Substitutions in a nanobody against a phage integrase SAM-like domain

The target is a bacterial N-terminal phage integrase SAM-like domain-containing protein.

Target sequence: TNKNGSIVYREQIYLGTDCMTGKQVYTTISAPTKKELKNKREFKINEFKENGYTRYKSVTVKNYRELSELWLENYKLEVRPQSYRNTVNQLNKYLLPAFGDMKVERITLPMVQTFVNRLVSSGLVSYKVVISINKRILKYAVNLQLISVNPADNVIVPKVKNARKEKIKYFDNSQLKQFKDYLDSLPNTFRNCYYKTLYLTLLAT

Starting nanobody binder, numbered sequentially along the chain: QVQLVESGGGLVQAGGSLRLSCAASGSFLDLMPMGWYRQAPGKQRELVAAIYIGDVIDYADSVKGRFTLSRDNAKNTVYLQMNSLKPEDTAVYYCNVGGRGTYWGQGTQVTVSS

Backbone model:
């Protein structure tokens, strides 16, 4: 649409059916140039999509980050400040970078399983804490009826392999020779002979 | 602490192509979504394409079929191949790792002339 004198282009755009009310949503945009009108059109369409396909700005949970913020408000009331700070730190460091912008309903068991497997394989000491926080946040989504099933409920937490087995697997023939040469280089004191005998016995088995 | 290096923007005629790249360094990058957002003057920053954990890719409706996001996991690099460019694709394109509240590139201008 156009107006002479003070050039203004106008357009009514259909955004879709509002998921909160079930009613069709229209909006009117205007701009001094056609280029700016196109930009406003895209902005309004994206704004509607990002608002969860509703015209109304209400307190809603559109992604994991918002869910976690609501969960933290309740959690803060139930724990000591140190526990709260520790949970926020773990959330910010590991969970929000992975899931924060995802819509809660799009988080699936395979995604959570991949996340858990990577945490365990990384050697992160606090992996159990991070996994627990994630389960609790997603449980809160179930309690709020945002999703029907907690995608983290059936995640399998891999067990850390036996450290002795993995230590033995990392010694190849060259490493064993270097270790044996080191043992042979030690002075023959009672303590060194004891340790040398012990290690050579372990290597012979 | 994620570091991002962007390249590939510029001026192109409508119908042309550009390829944006973003190399990231840091811990746990394979668990974070990586992708591109764009911001035109007077508009909010919008998602263009992102790849999430499990190799799930989201595209904005306006770029589906024209833009292709890919990731080289060995180099922690994402590429946005932009074909059949239109003037409405003109914007500053930002590399992002970890979503809106995390790590952003400095942005690169893409200008599509008619």
């Amino acid at each position: 649409t156009n107006k002479n004198g003070s050039i203004v282009y106008r357009e009514q755009i259909y955004l879709g059916t509002d998921c909160m009310t079930g009613k069709q949503v229209y909006t009117t945009i205007s701009a001094p140039t056609k280029k700016e009108l196109k930009n406003k059109r895209e902005f309004k369409i994206n704004e509607f999509k990002e608002n969860g396909y509703t015209r109304y700005k209400s307190v809603t949970v559109k992604n994991y980050r918002e869910l976690s913020e609501l969960w933290l408000e309740n959690y803060k009331l139930e724990v000591r400040p140190q526990s709260y700070r520790n949970t926020v730190n773990q959330l910010n460091k590991y969970l929000l970078p992975a899931f924060g912008d995802m819509k809660v309903e799009r988080i699936t068991l395979p995604m959570v399983q991949t996340f858990v497997n990577r945490l365990v394989s990384s050697g992160l000491v606090s992996y159990k804490v991070v996994i627990s926080i994630n389960k609790r946040i997603l449980k809160y989504a179930v309690n709020l009826q945002l999703i029907s099933v907690n995608p983290a409920d059936n995640v399998i937490v891999p067990k850390v392999k036996n450290a002795r087995k993995e230590k033995i697997k990392y010694f190849d023939n060259s490493q064993l020779k270097q270790f044996k040469d080191y043992l042979d280089s030690l002075p023959n004191t009672f303590r060194n002979c004891y340790y040398k005998t012990l290690y050579l016995t372990l290597l012979a088995t | 602490q994620v570091q991002l290096v962007e390249s590939g923007g510029g001026l192109v005629q409508a119908g042309g192509s550009l390829r944006l790249s973003c190399a990231a360094s840091g811990s746990f990058l394979d668990l974070m979504p990586m992708g591109w957002y764009r911001q035109a003057p007077g508009k909010q920053r919008e998602l263009v394409a992102a790849i999430y954990i499990g190799d799930v890719i989201d595209y904005a409706d306006s770029v589906k079929g024209r833009f292709t996001l890919s990731r080289d996991n060995a180099k922690n690099t994402v590429y946005l191949q932009m074909n059949s460019l239109k003037p409405e694709d003109t914007a500053v394109y930002y590399c992002n790792v970890g979503g809106r509240g995390t790590y952003w590139g400095q942005g690169t201008q893409v200008t599509v002339s008619s």

All structures and effects described here are predictions from modelling, and none has been checked by experiment.

The first design makes the substitution Asp30Asn in the binder's CDR1, where the aspartate lies against target Arg118 and forms a salt bridge with it. The variant shows improved predicted binding and becomes the parent, the best design so far and the basis for further changes. Asn30 still lies against Arg118, now with a hydrogen bond involving the backbone, and binder Thr102 gains contact with target Pro97. The charge pair seems dispensable here, perhaps because a neutral amide can hydrogen bond while shedding water more cheaply.

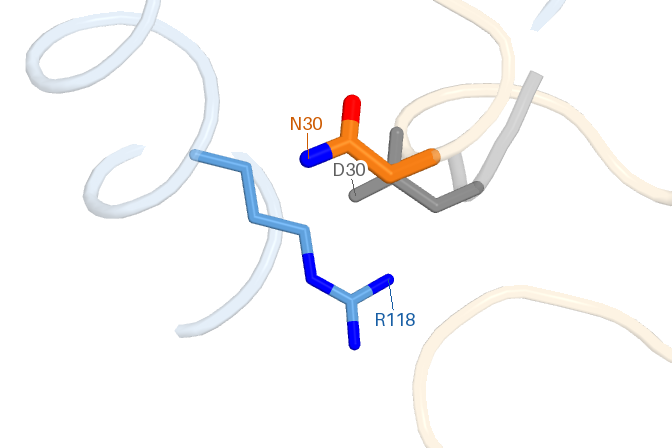
Asp30Asn beside target Arg118, with the old side chain gray, the new one orange and target residues blue. Only one of the repeated predictions is pictured each time, with dashes for its possible hydrogen bonds; a bond that most other predictions lack is treated as absent in the text.

Gly99Thr changes a CDR3 glycine that only grazes target Asp101. The variant is predicted to be about as good a binder as the parent and is not kept. Thr99 hydrogen bonds to target Arg65, makes a backbone-to-backbone hydrogen bond with Pro97, and rests against Pro97, Gly100 and Asp101, while binder Thr102 loses its contact with Pro97. New polar contacts need not be a net gain, since they often replace bonds to water.

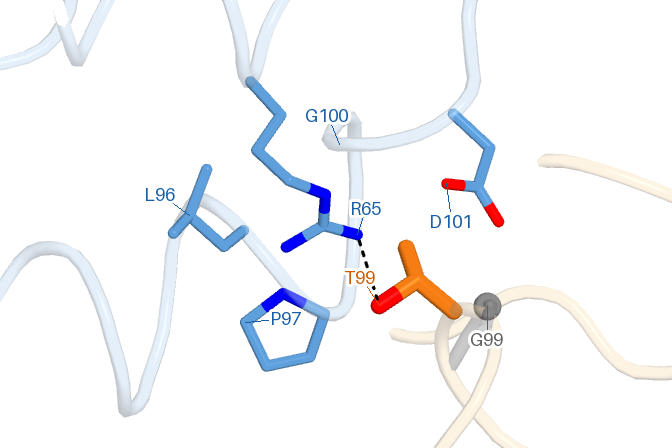
Gly99Thr with target Arg65, Leu96, Pro97, Gly100 and Asp101.

Leu31Asp replaces a CDR1 leucine that nestles against Phe115, Arg118 and Leu119 on a target helix. The variant is predicted to engage the target far less strongly than the parent does, and no reliable binding arrangement emerges. Although Arg118 might seem a partner for aspartate, the site is largely hydrophobic, and a charge probably cannot make up for the leucine's fit.

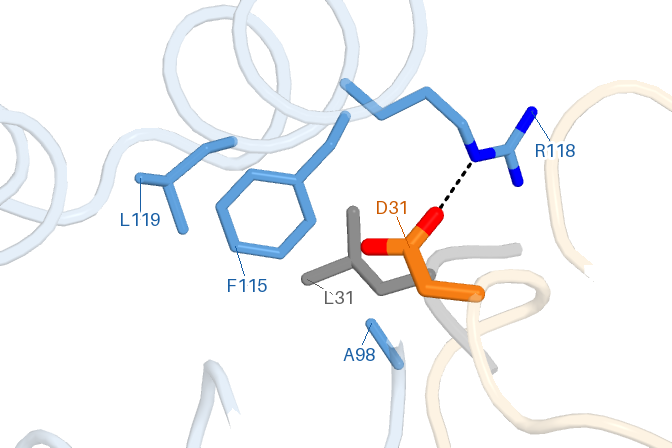
Leu31Asp with target Ala98, Phe115, Arg118 and Leu119.

Ile53Asn alters a CDR2 residue that sits on target Met111, Thr114 and Phe115. The variant shows greatly reduced predicted binding. Asn53 keeps Thr114 and Phe115 and hydrogen bonds to Arg118, but it no longer reaches Met111. Elsewhere, binder Arg100 gains packing against target Asp101. These additions apparently do not repay the loss of a well-fitted hydrophobic side chain.

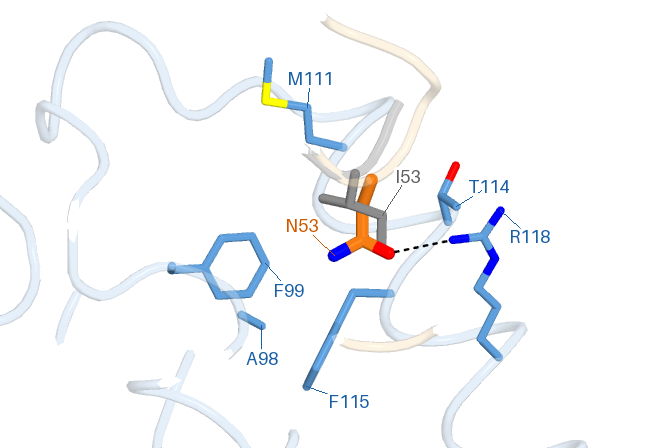
Ile53Asn with target Ala98, Phe99, Met111, Thr114, Phe115 and Arg118.

Tyr52Met exchanges the CDR2 ring that leans on Met102 in a target loop. In the model, the variant is about as good a binder as the parent, which stays in place. Met52 also contacts Met102. Nearby, binder Ile53 trades target Met111 for Ala98, and binder Asp55 gains a salt bridge with target Arg118. These gains and losses may roughly cancel.

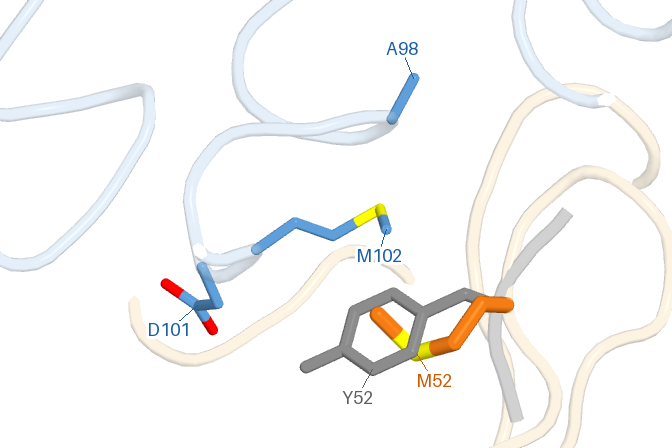
Tyr52Met with target Ala98, Asp101 and Met102.

Phe28Ser removes a CDR1 ring that lies against target Tyr94 and Ser122. The variant is expected to engage the target less strongly than the parent does. Ser28 makes no lasting contact, although binder Ile53 now touches target Arg118. Serine is probably too small to cover the surface that phenylalanine buries.

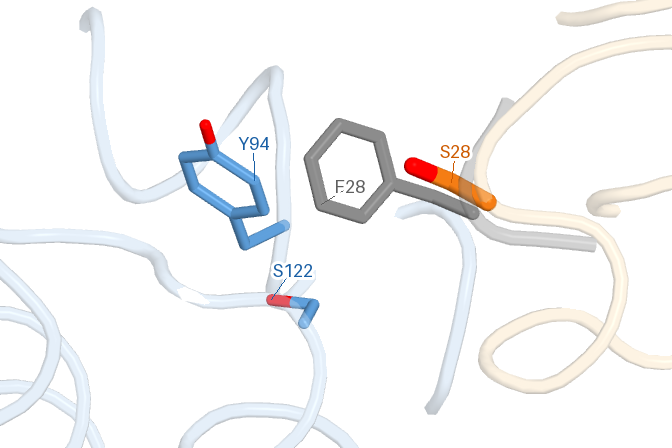
Phe28Ser with target Tyr94 and Ser122.

Asn30Tyr+Asp58Pro changes both the binder residue that hydrogen bonds to target Arg118 and the CDR2 aspartate that forms a salt bridge with target Arg106. The variant shows greatly reduced predicted binding, and the model cannot place it on the target with confidence. Tyrosine may crowd its site, and proline removes a charge while constraining the backbone, but this design cannot separate the effects.

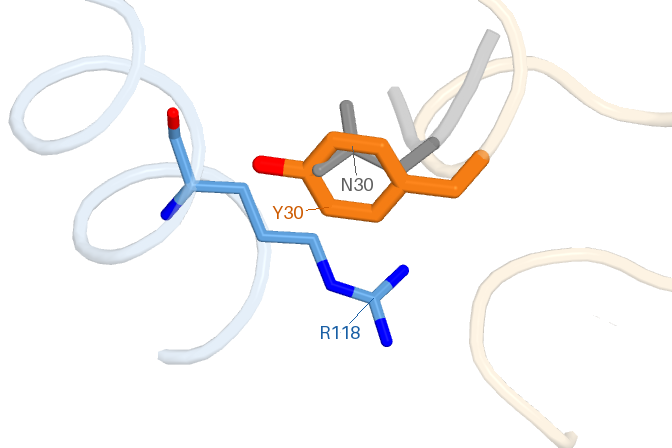
Asn30Tyr beside target Arg118, with the variant laid onto the parent's pose.

Pro33Tyr replaces a CDR1 proline that rests on target Ala98. The variant is predicted to be about as good a binder as the parent and is set aside. Tyr33 forms a backbone-to-backbone hydrogen bond with target Pro97, while binder Thr102 loses contact with that residue. Proline has no backbone NH to donate, so its removal plausibly permits the bond, though without a net benefit here.

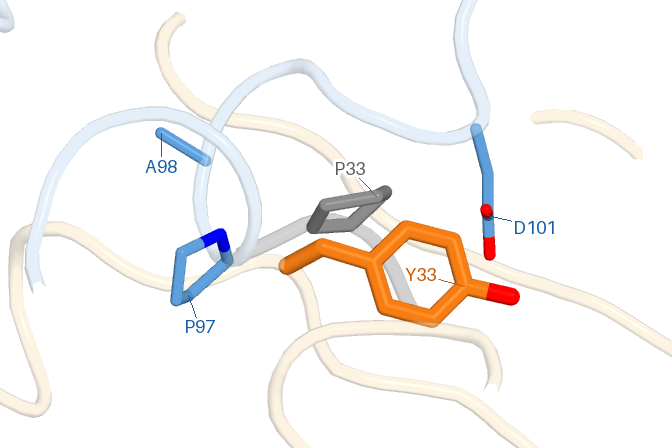
Pro33Tyr with target Pro97, Ala98 and Asp101.

Pro33Ala+Gly54Leu changes the same proline on target Ala98, together with a CDR2 glycine that has no stable target contact. The variant is predicted to engage the target far more strongly than the parent does, and it becomes the new parent. Ala33 makes the backbone hydrogen bond with target Pro97, and Leu54 settles onto target Pro110, Met111 and Thr114. Binder Thr102 again loses Pro97. Since Tyr33 makes the same bond without a gain, the added hydrophobic packing is an attractive explanation, but neither substitution is tried alone and the credit belongs to the pair.

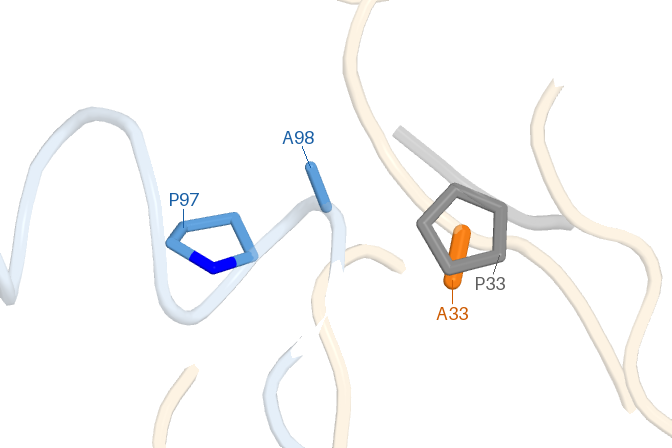
Pro33Ala with target Pro97 and Ala98.

Ile53Val+Asp58Lys shortens the binder side chain on target Met111, Thr114 and Phe115 and reverses the charge paired with target Arg106. The variant shows greatly reduced predicted binding. Val53 contacts target Phe99 in place of the isoleucine's partners, and Lys58 finds no regular partner. Both the altered packing and the missing salt bridge could contribute.

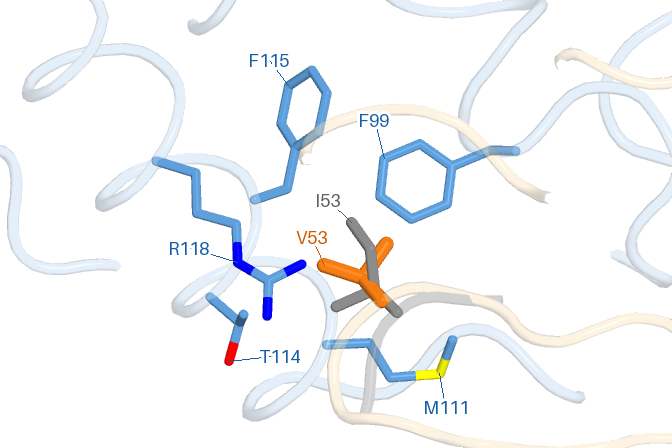
Ile53Val with target Phe99, Met111, Thr114, Phe115 and Arg118.

Ile53Val+Gly98Val combines the same shortening with a change to a CDR3 glycine that lightly brushes target Leu96 and Pro97. The variant is predicted to be a far worse binder than the parent, and it sits differently on the target. Val53 only skims target Ala98, Phe115 and Arg118, while Val98 holds no contact. The smaller residue at 53 may loosen the fit, or the branched one at 98 may disturb the loop.

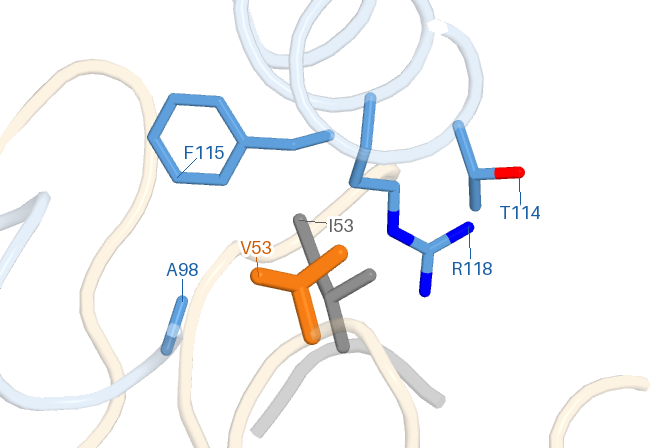
Ile53Val with target Ala98, Thr114, Phe115 and Arg118, the parent being laid onto the new pose.

Asp58Lys now comes alone, changing the binder's salt-bridge partner for target Arg106. The variant is expected to engage the target less strongly than the parent does. Lys58 makes no persistent contact, as one might expect of a positive charge near arginine. The loss is smaller than for Ile53Val+Asp58Lys, which suggests that the valine carries a cost of its own.

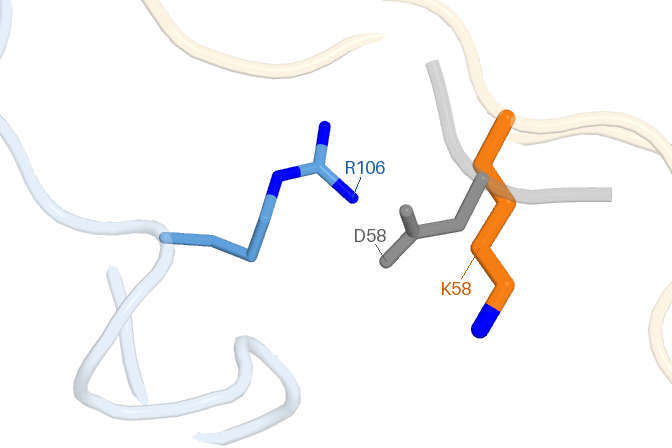
Asp58Lys beside target Arg106.

Tyr52Met returns, again replacing the ring on target Met102, but in the parent that carries Ala33 and Leu54. The variant shows reduced predicted binding. Met52 still touches Met102, so the contacts alone do not explain the loss. The neighboring rearrangements seen earlier are absent, perhaps because the loop is now more firmly seated. A substitution that is neutral in one parent need not be neutral in another.

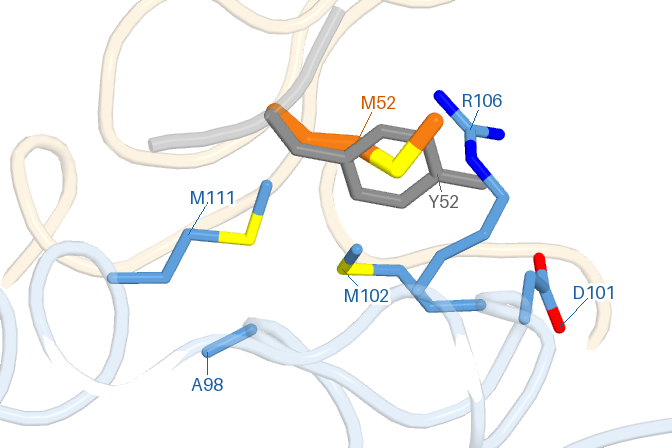
Tyr52Met with target Ala98, Asp101, Met102, Arg106 and Met111.

Leu31Ile+Gly101Ala changes the leucine on target Phe115, Arg118 and Leu119, along with a binder CDR3 glycine that makes no steady contact. The variant is predicted to be a far worse binder than the parent, with no dependable model of the complex. Isoleucine branches closer to the backbone than leucine and may fit poorly, while alanine may restrict a loop that needs glycine. Either could be responsible.

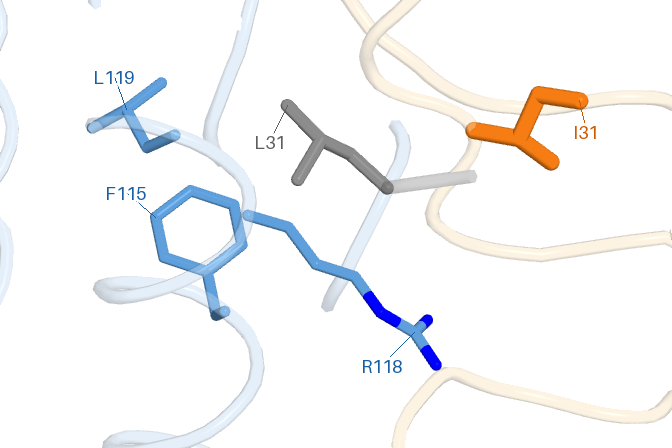
Leu31Ile with target Phe115, Arg118 and Leu119, the variant being laid onto the parent's pose.

Asp58Pro, this time by itself, replaces the binder aspartate paired with target Arg106. In the model, the variant engages the target less strongly than the parent does. Pro58 makes only glancing contact with Arg106. Proline and lysine both fall short here, so the lost salt bridge is the simplest shared explanation.

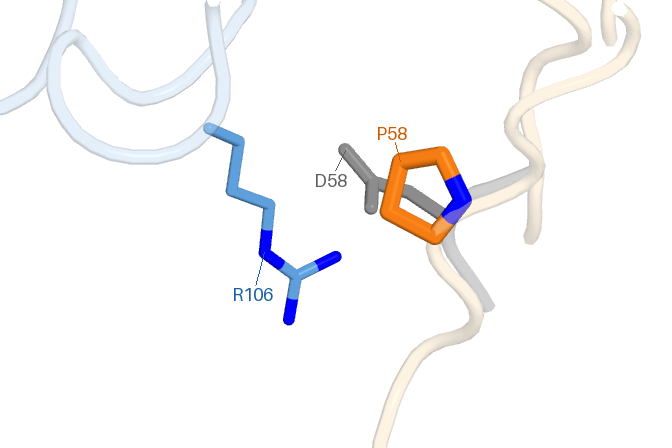
Asp58Pro beside target Arg106.

Leu31Tyr+Tyr52Trp enlarges both the binder residue on target Phe115, Arg118 and Leu119 and the one on target Met102. The variant shows greatly reduced predicted binding. Tyr31 keeps the leucine's partners and adds target Tyr94, while Trp52 keeps Met102 and adds target Asp101. The wider contacts do not account for the result. One or both rings may be too bulky for the surfaces to meet well.

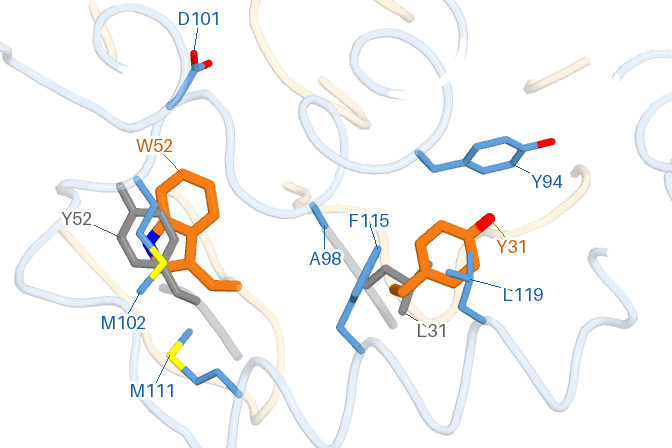
Leu31Tyr+Tyr52Trp with target Tyr94, Ala98, Asp101, Met102, Met111, Phe115 and Leu119.

Tyr52Val puts a small branched side chain in place of the ring on target Met102. The variant is predicted to be a far worse binder than the parent. Val52 still contacts Met102, so the partner is unchanged. Size and shape may be what matter: the longer methionine imitates tyrosine in part, whereas valine probably covers too little surface.

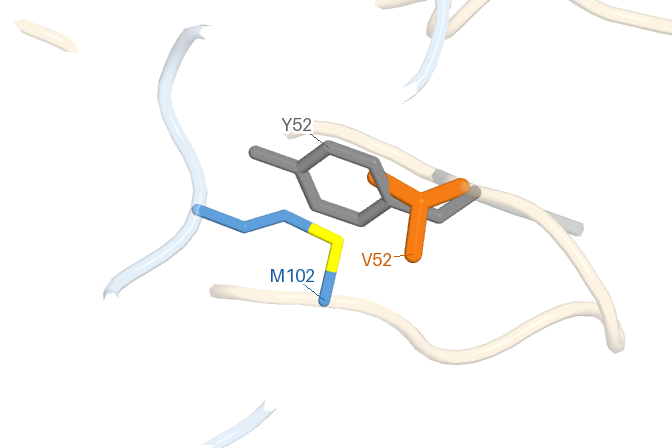
Tyr52Val beside target Met102, with the parent laid onto the new pose.

Phe28Ala+Ile57Ala trims the ring on target Tyr94 and Ser122 and a CDR2 isoleucine that just reaches target Arg106. The variant is expected to engage the target less strongly than the parent does. Ala28 has no sustained contact, and Ala57 stays at the fringe of Arg106. The result resembles Phe28Ser, so losing the ring may be enough to explain it, although a contribution from position 57 cannot be excluded.

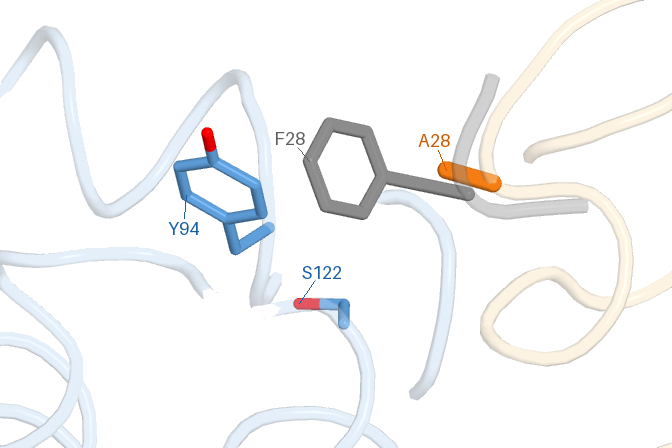
Phe28Ala with target Tyr94 and Ser122.

The best design overall carries Asp30Asn+Pro33Ala+Gly54Leu. It is predicted to bind far better than the starting nanobody, and its interface is modelled with confidence.

Final binder sequence: QVQLVESGGGLVQAGGSLRLSCAASGSFLNLMAMGWYRQAPGKQRELVAAIYILDVIDYADSVKGRFTLSRDNAKNTVYLQMNSLKPEDTAVYYCNVGGRGTYWGQGTQVTVSS

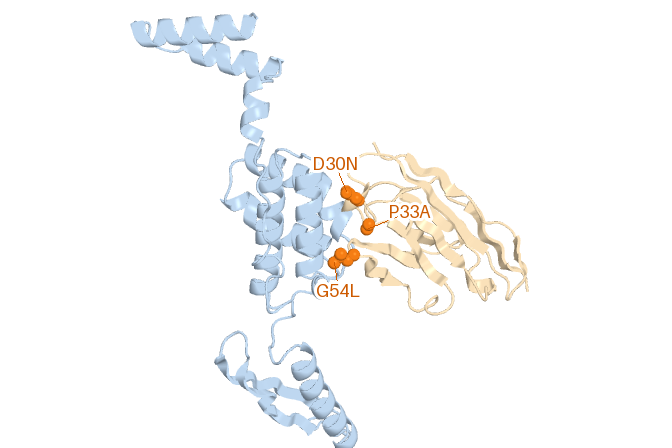
The final complex, with the target pale blue, the binder pale orange and the side chains that differ from the start as orange spheres.

The predictions favor a binder that covers the target's helical surface from Pro110 to Leu119 with closely fitted hydrophobic side chains. Binder Leu31 suits Phe115, Arg118 and Leu119, and binder Ile53 suits Met111, Thr114 and Phe115. Every design that alters either fares far worse, although the conservative changes are tried only in pairs. Binder Leu54 extends this coverage to Pro110 and is favored together with Ala33, whose backbone bonds to target Pro97.

Around that core, the predictions favor aromatic rings at binder position 28, against target Tyr94 and Ser122, and at position 52, where tyrosine meets target Met102. They prefer neutral asparagine at 30 beside target Arg118, and negatively charged aspartate at 58 opposite target Arg106. Binder Met32, Tyr37, Val56 and Arg100 also contact the target, but they are never varied, so their preferences are unknown.

The changes to avoid, on these predictions, are charged or polar residues at binder positions 31 and 53, small residues at 28 and 52, and loss of the negative charge at 58. Enlarging 31 and 52 together is also disfavored, and replacing the CDR3 glycines brings no gain in any design tried. The modelled interface appears to reward fit more than extra contacts.